Engineer: Which surface of the bacterial acyl-coenzyme A thioesterase PaaI does this 64-residue minibinder cover?

Target: MEMEAQDPAQRLAERCVAAMLERDPASSGLGMRLLRVAPGEAELSMRIVPHMLNGHQNCHGGFIFTLADSAFACACNSFDRLTVGQSCTIHYIRPVTAGTVLTARARRLAEAGRSGIYDVLVLDEQEQVVATFRGQSRTVGGSMLGGE

Starting binder: GKMYEVILGLKRGNMPLPYERAKAKDEEEVEKVVKEFAEKYKDYEYEILVRRGARILEKYYKKQ

Folding the sequences together gives this model.
Amino acid sequence: MEMEAQDPAQRLAERCVAAMLERDPASSGLGMRLLRVAPGEAELSMRIVPHMLNGHQNCHGGFIFTLADSAFACACNSFDRLTVGQSCTIHYIRPVTAGTVLTARARRLAEAGRSGIYDVLVLDEQEQVVATFRGQSRTVGGSMLGGE
Amino acid sequence: GKMYEVILGLKRGNMPLPYERAKAKDEEEVEKVVKEFAEKYKDYEYEILVRRGARILEKYYKKQ
Repeated sequence: MEMEAQDPAQRLAERCVAAMLERDPASSGLGMRLLRVAPGEAELSMRIVPHMLNGHQNCHGGFIFTLADSAFACACNSFDRLTVGQSCTIHYIRPVTAGTVLTARARRLAEAGRSGIYDVLVLDEQEQVVATFRGQSRTVGGSMLGGE
Repeated sequence: GKMYEVILGLKRGNMPLPYERAKAKDEEEVEKVVKEFAEKYKDYEYEILVRRGARILEKYYKKQ
């Protein structure tokens, strides 16, 4: 049905992540763009620009980490439950240079109680893996969209 | 093969957020979808992204 074309869980995910990103000058200041959100999933892009480069003309790992972390945060907060990152591990696989647009794809792998495990792949434009990231999330509160 | 994806974003706060998307099989369909989105959302501030896989190919903007 057209009235049900947007699943309530999908609409909730979109509202939660929109609320987060509206108040996120780090993501916008780095040129991140939300490409897709779904329950427990998010895709963000970021173009690598010269001020992100280290002395070897490669993107500094901190910017790659920030992109992956933002995708993780969007995915784990897509359920209208205040959720924080508790720990994460990143592995840097391939260097990138200015001009490259990176895409981070986050997805939930597992959930038990208040804990969630999320993978993020950071890909270049040829879909080669630039970094892998795994985050452990913890739900610490109730509705993030509540009127209070 | 990978399909093209055309993503219409409407501005919320400091960035466009996806509102509608469509798949397209070739560049001719991409052009048609882009024109359809531009007309459908002509009264909004928007961004239209065209991508294929992880490659972002084109961006189209309208500011208020």

Analyst: It covers a stretch of strand, Arg33 to Arg36, and a helical patch including Ala18 and Leu21. The binder's second strand lays Met15, Pro16, Leu17 and Pro18 over this area, while its Glu47 and Arg51 form salt bridges with target Arg33 and Glu43, respectively. All structures and binding outcomes here are computed, not measured.

Engineer: What does Lys59Glu do in the binder's fourth strand?

Analyst: It scores above the starting design and becomes the reference, the best so far. Lysine has no steady contact, whereas glutamate forms a salt bridge with target Arg47. An acid probably suits this arginine-rich area.

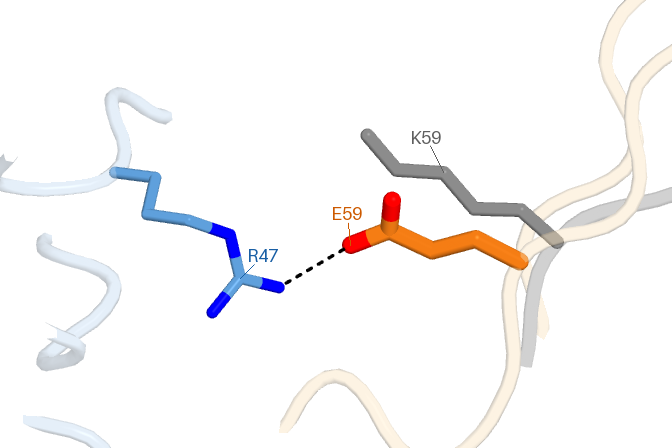
Lys59Glu beside target Arg47, with the old side chain gray, the new one orange and target residues blue. Only one of the repeated predictions is pictured each time, with dashes for its possible hydrogen bonds; the description keeps to bonds found in a majority of the models.

Engineer: And Gly9Leu in the first strand, with Tyr44Glu in a loop?

Analyst: The predicted effect is positive, and both are carried forward. Leu9 grazes target Leu34, where glycine had no steady contact, and position 44 stays off the interface. Binder Leu49 and Glu59 now engage target Arg33, though binder Arg12 loses its salt bridge to Glu22. Neither change can take the credit alone.

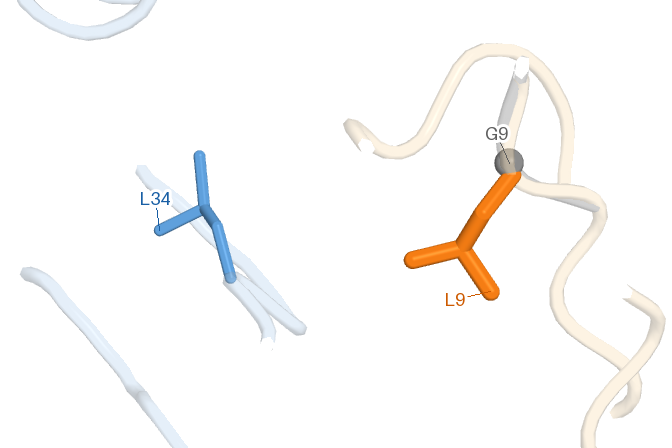
Gly9Leu with target Leu34.

Engineer: What about Glu47Arg in the third strand?

Analyst: This is a poorer predicted binder than the reference. The salt bridge to target Arg33 disappears, as does the one from binder Glu59 to target Arg47. The target's arginines probably repel the new positive charge.

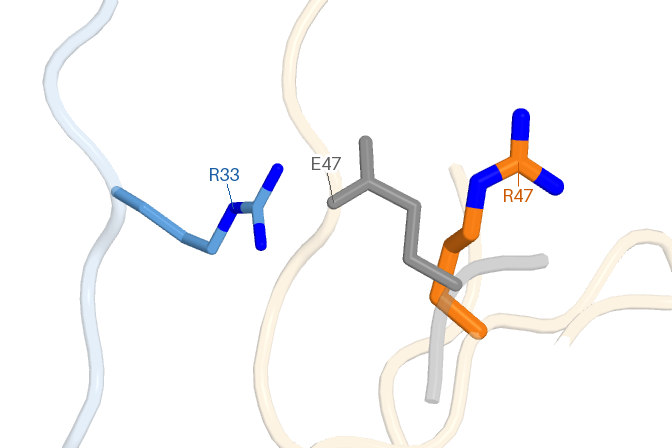
Glu47Arg with target Arg33.

Engineer: How does Tyr19Leu in the second strand fare with Gly53Met in a loop?

Analyst: The design scores below the reference. Leu19 gains only a glancing contact with target Met1, and Met53 loses glycine's light touch on Arg105 and Glu127. The binder shifts, taking its Leu17 off target Leu21, which may matter more than either local difference.

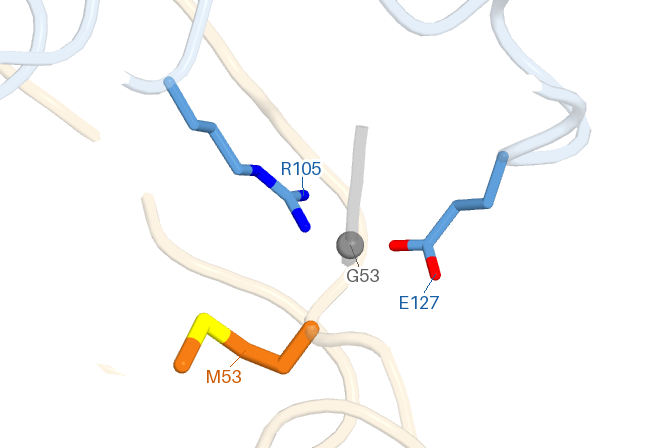
Gly53Met with target Arg105 and Glu127.

Engineer: Suppose we combine Phe37Tyr in the helix with Glu59Gln?

Analyst: The predicted effect is neutral, so the reference stays. Position 37 has no steady contact either way. Gln59 only brushes target Arg33 and Arg47, so glutamate's two salt bridges seem dispensable, at least in this pairing.

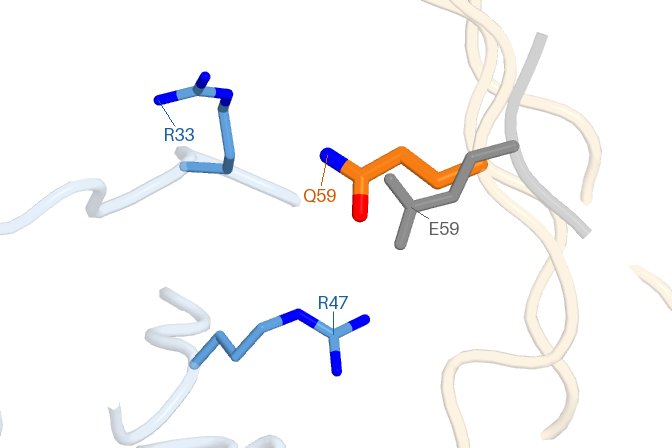
Glu59Gln with target Arg33 and Arg47.

Engineer: What does Gly53Glu do by itself?

Analyst: Its predicted effect is negative. Glycine lightly touches target Arg105 and Glu127; glutamate just grazes Glu127, and binder Glu59 loses its bridge to Arg33. Since the methionine design also fell, this loop may need glycine's small size or backbone freedom.

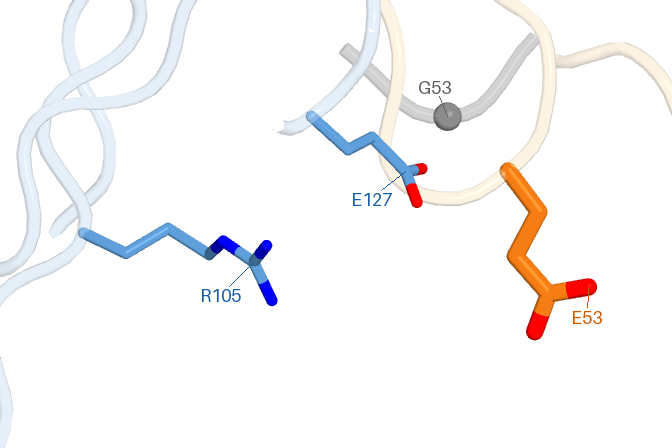
Gly53Glu with target Arg105 and Glu127.

Engineer: And Glu20Tyr in the second strand, with Ala54Asn in the loop?

Analyst: Together they give a poorer predicted binder. Position 20 stays out of steady contact. Asn54 trades alanine's backbone hydrogen bond to target Glu127 for bonds to Arg105 and the Asp124 backbone, and packs more widely. But binder Leu17 leaves target Leu34 and binder Arg51 leaves Leu35, so the polar gains may cost hydrophobic packing.

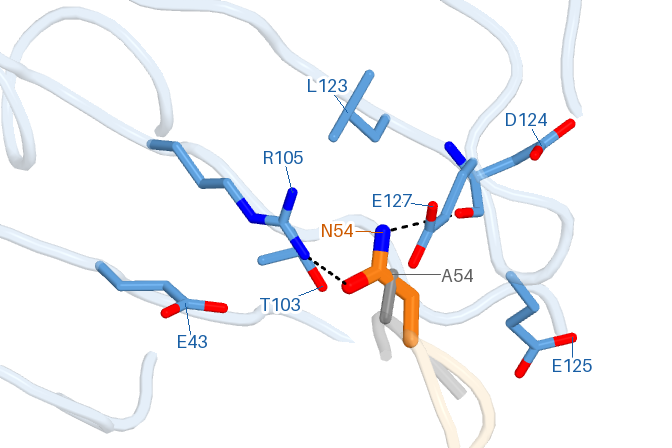
Ala54Asn among target residues including Thr103, Arg105, Asp124, Glu125 and Glu127.

Engineer: What happens with Pro16Tyr and Pro18Ile in the second strand?

Analyst: That design scores below the reference. The prolines pack on target Arg33 and Leu34, and both replacements make backbone hydrogen bonds with Leu34, with Ile18 also packing from Leu34 to Arg36. However, position 16 leaves Arg33, and binder Ile7, Arg21 and Arg51 lose contacts with Leu35, which may outweigh the new bonds.

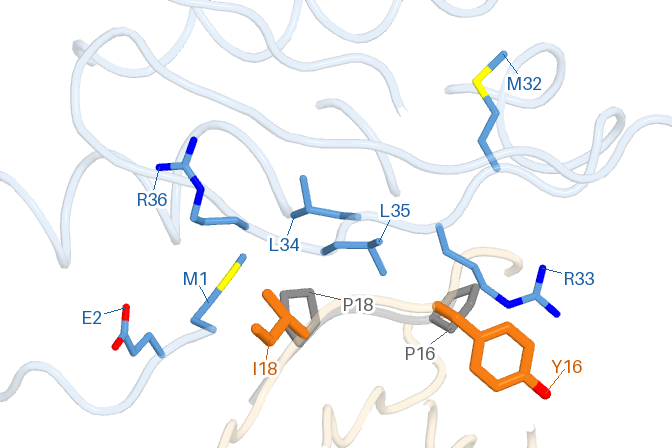
Pro16Tyr and Pro18Ile with target residues including Arg33, Leu34, Leu35 and Arg36.

Engineer: How about Met15Asn in that strand, plus Gly53Thr?

Analyst: The predicted effect is strongly negative. Methionine packs on target Leu21, Ser27, Ser28 and Met32; asparagine keeps only the Ser28 packing and bonds to the Leu21 backbone. Thr53 merely skims Glu127, and the binder shifts. A short polar side chain probably fills methionine's patch badly, though losing the glycine may contribute.

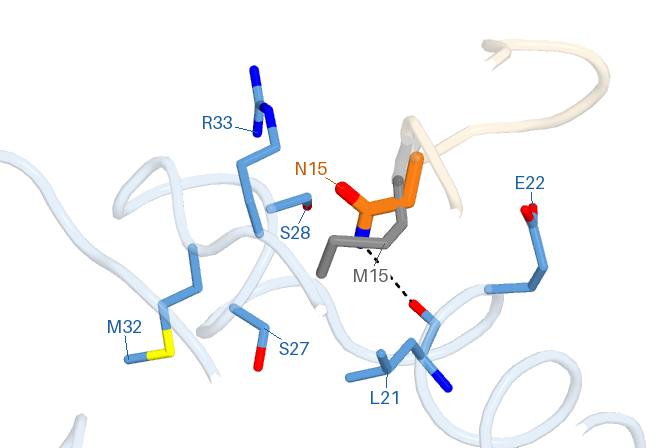
Met15Asn with target residues including Leu21, Ser27, Ser28 and Met32.

Engineer: What of Pro18Val with its neighbor Tyr19Asn?

Analyst: This is a far better predicted binder and becomes the reference. Val18 keeps proline's packing on target Leu34, adds Leu35 and makes a backbone hydrogen bond with Leu34, as Pro16 now does too. Position 19 has no steady contact before or after. Valine supplies the backbone NH that proline lacks, plausibly helping the strands pair. Yet Ile18 made that bond in a poorer design, so keeping Pro16 or adding Asn19 may also matter.

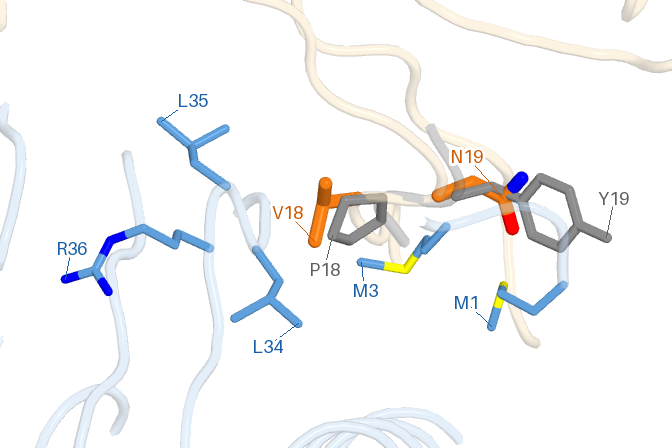
Pro18Val and Tyr19Asn with target residues including Leu34, Leu35 and Arg36.

Engineer: And Lys40Gln in the helix, with Glu47Gln?

Analyst: The design scores level with the reference and is not kept. Position 40 loses its salt bridge to target Glu2, while Gln47 replaces the bridge to Arg33 with a hydrogen bond. A neutral polar partner apparently serves Arg33 adequately.

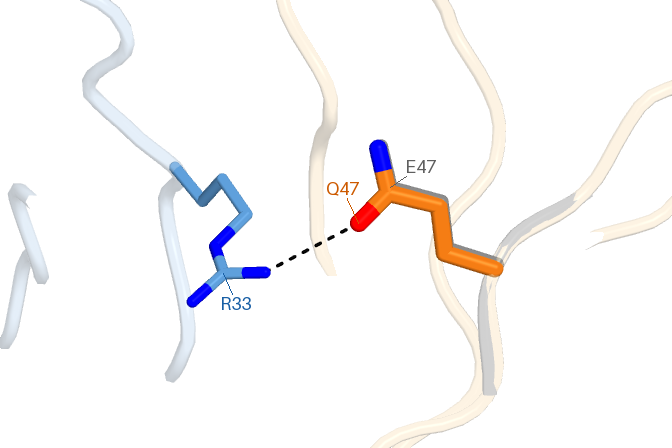
Glu47Gln with target Arg33.

Engineer: Does Lys40Arg alone make a difference?

Analyst: Its predicted effect is neutral, leaving the reference in place. Arginine keeps the charge but loses the bridge to target Glu2, while binder Lys2 gains one to Glu127. The Glu2 bridge again looks expendable.

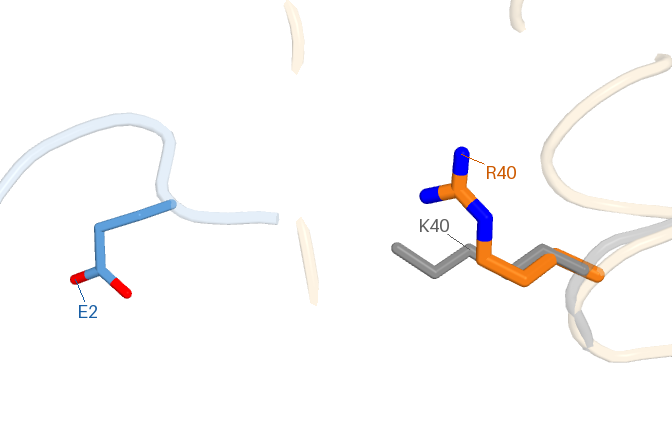
Lys40Arg with target Glu2.

Engineer: What about Arg12Trp in the first strand, with Glu20Lys?

Analyst: The pair scores below the reference. Trp12 keeps arginine's packing on target Glu22 and adds packing and a hydrogen bond at Ala18. Lys20 escapes glutamate's like-charge approach to Glu2 and rests on Met3. Both look helpful locally; binder Met15 slips off Ser28, but the contacts don't clearly explain the drop.

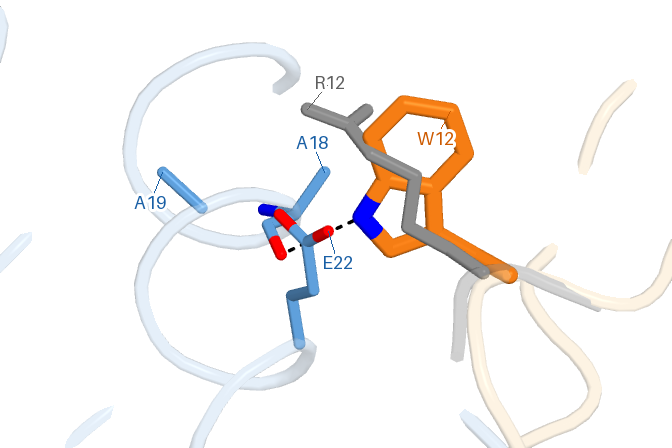
Arg12Trp with target Ala18, Ala19 and Glu22.

Engineer: How do Val18Gln and Ala54Tyr do?

Analyst: They make a much poorer predicted binder. Gln18 retains the backbone bond to target Leu34 but stops packing on it. Tyr54 spreads over Thr103, Arg105 and Leu123 and bonds to Arg105, losing alanine's backbone bond to Glu127, while binder Arg55 leaves Glu125. Polarity at 18, bulk at 54 or both could be responsible.

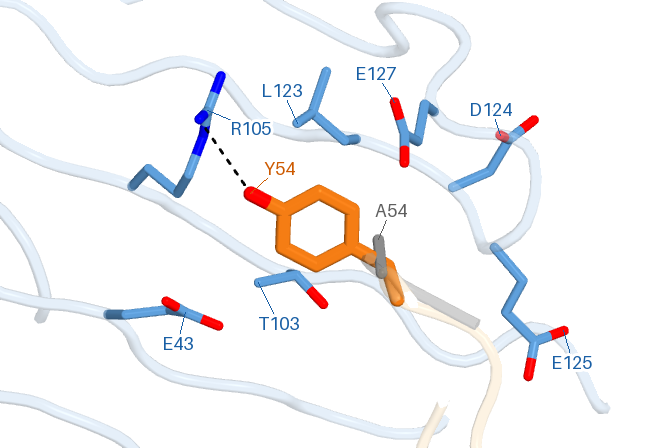
Ala54Tyr among target residues including Thr103, Arg105, Leu123 and Glu127.

Engineer: What if Glu59Lys restores the original residue?

Analyst: The predicted effect is negative. Salt bridges with target Arg33 and Arg47 give way to a positive charge close to both. Given that the glutamine design held level, avoiding repulsion probably matters more than forming the bridges.

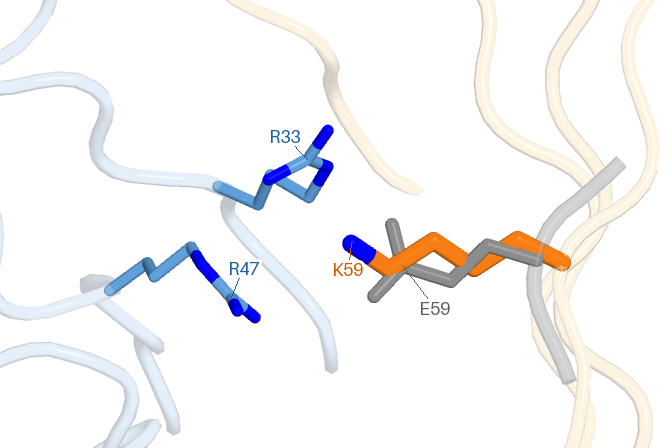
Glu59Lys with target Arg33 and Arg47.

Engineer: And Arg55Lys in the fourth strand, with Lys63Leu near the end of the chain?

Analyst: It scores about the same as the reference, which stays. Lysine packs on target Glu125 as arginine does, so either long basic side chain seems to fit. Position 63 has no steady contact in either form.

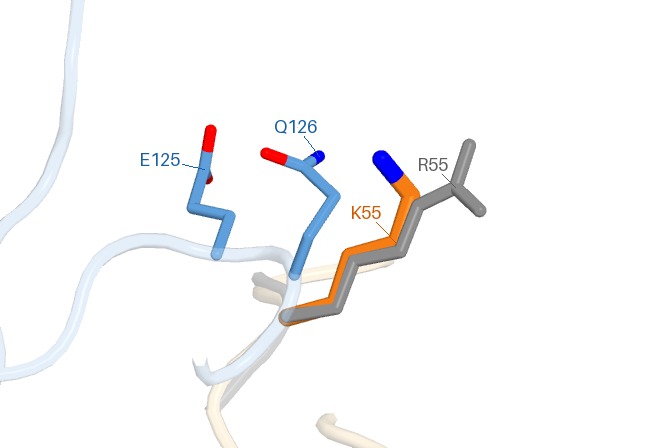
Arg55Lys with target Glu125 and Gln126.

Engineer: What do Met15Pro and Arg21Pro do to the second strand?

Analyst: The design scores far below the reference. Pro15 still touches target Leu21, Ser28 and Met32 but loses Ser27 and Arg33. Pro21 gives up arginine's packing on Arg36, and relief from that like charge evidently doesn't compensate. Two more prolines may also distort the strand.

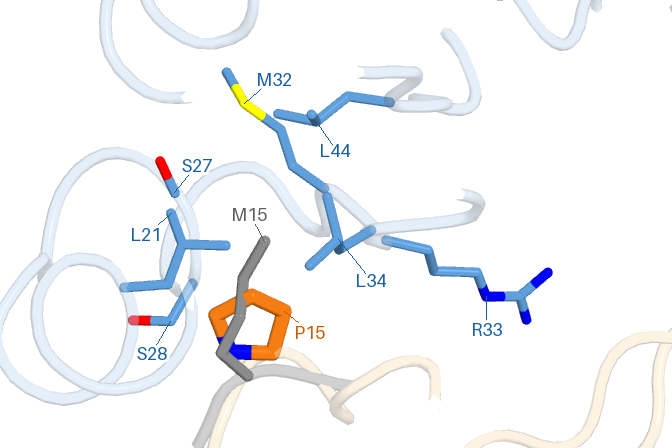
Met15Pro with target residues including Leu21, Ser27, Ser28, Met32 and Arg33.

Engineer: How about Asn14Tyr in a loop, with Lys40Tyr?

Analyst: The result is a poorer predicted binder. Tyr14 only grazes target Ser28, as asparagine does, and Tyr40 loses the Glu2 bridge, a loss tolerated earlier. Binder Met15 trades Ser28 for Leu34, hinting at disturbed packing, but the cause is unclear.

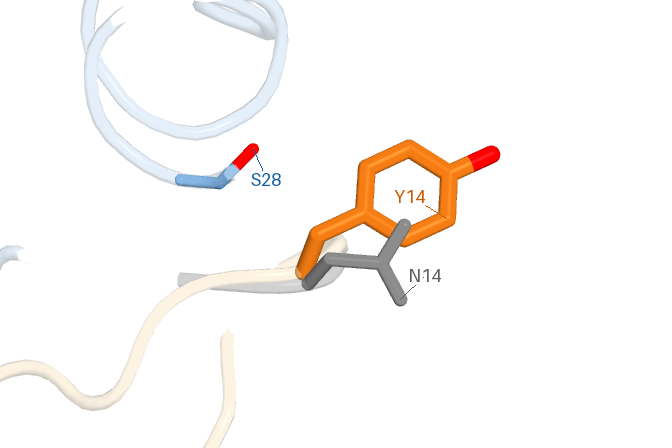
Asn14Tyr with target Ser28.

Engineer: Which design is best overall?

Analyst: The one carrying Gly9Leu, Pro18Val, Tyr19Asn, Tyr44Glu and Lys59Glu. It is a far better predicted binder than the start, with a confidently modelled interface.

Final binder: GKMYEVILLLKRGNMPLVNERAKAKDEEEVEKVVKEFAEKYKDEEYEILVRRGARILEEYYKKQ

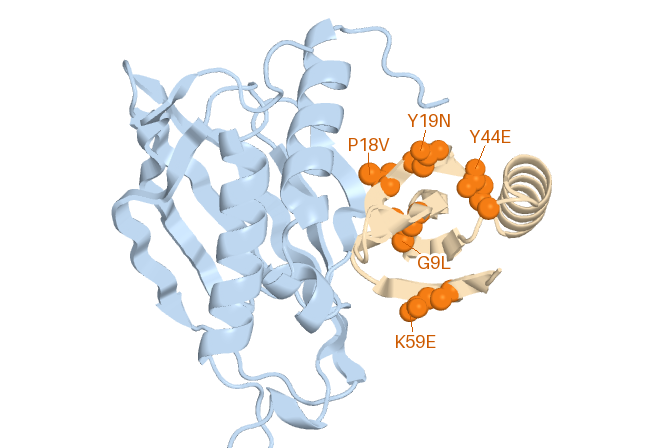
The final complex, with the target pale blue, the binder pale orange and side chains that differ from the start as orange spheres.

Engineer: So what does this target want from a binder?

Analyst: The predictions favor a largely hydrophobic strand paired with the backbone of target Leu34. Binder Met15 spans the patch around target Leu21 and Met32, Leu17 packs on Ala18, Leu21 and Leu34, and Pro16 and Val18 make the backbone bonds. Binder Ile7 and Leu9 cover target Leu35 alongside.

Facing target Arg33 and Arg47, they favor glutamate at binder positions 47 and 59, with glutamine apparently tolerated, and disfavor positive charge. Near target Glu127 they favor small residues, Gly53 and Ala54, followed by arginine or lysine at 55. They also argue against polar or proline replacements for Met15 and a polar one for Val18, although that evidence, like that for position 54, comes from paired changes. Extra contacts are no guarantee, especially when they displace existing packing on target Leu21, Leu34 and Leu35.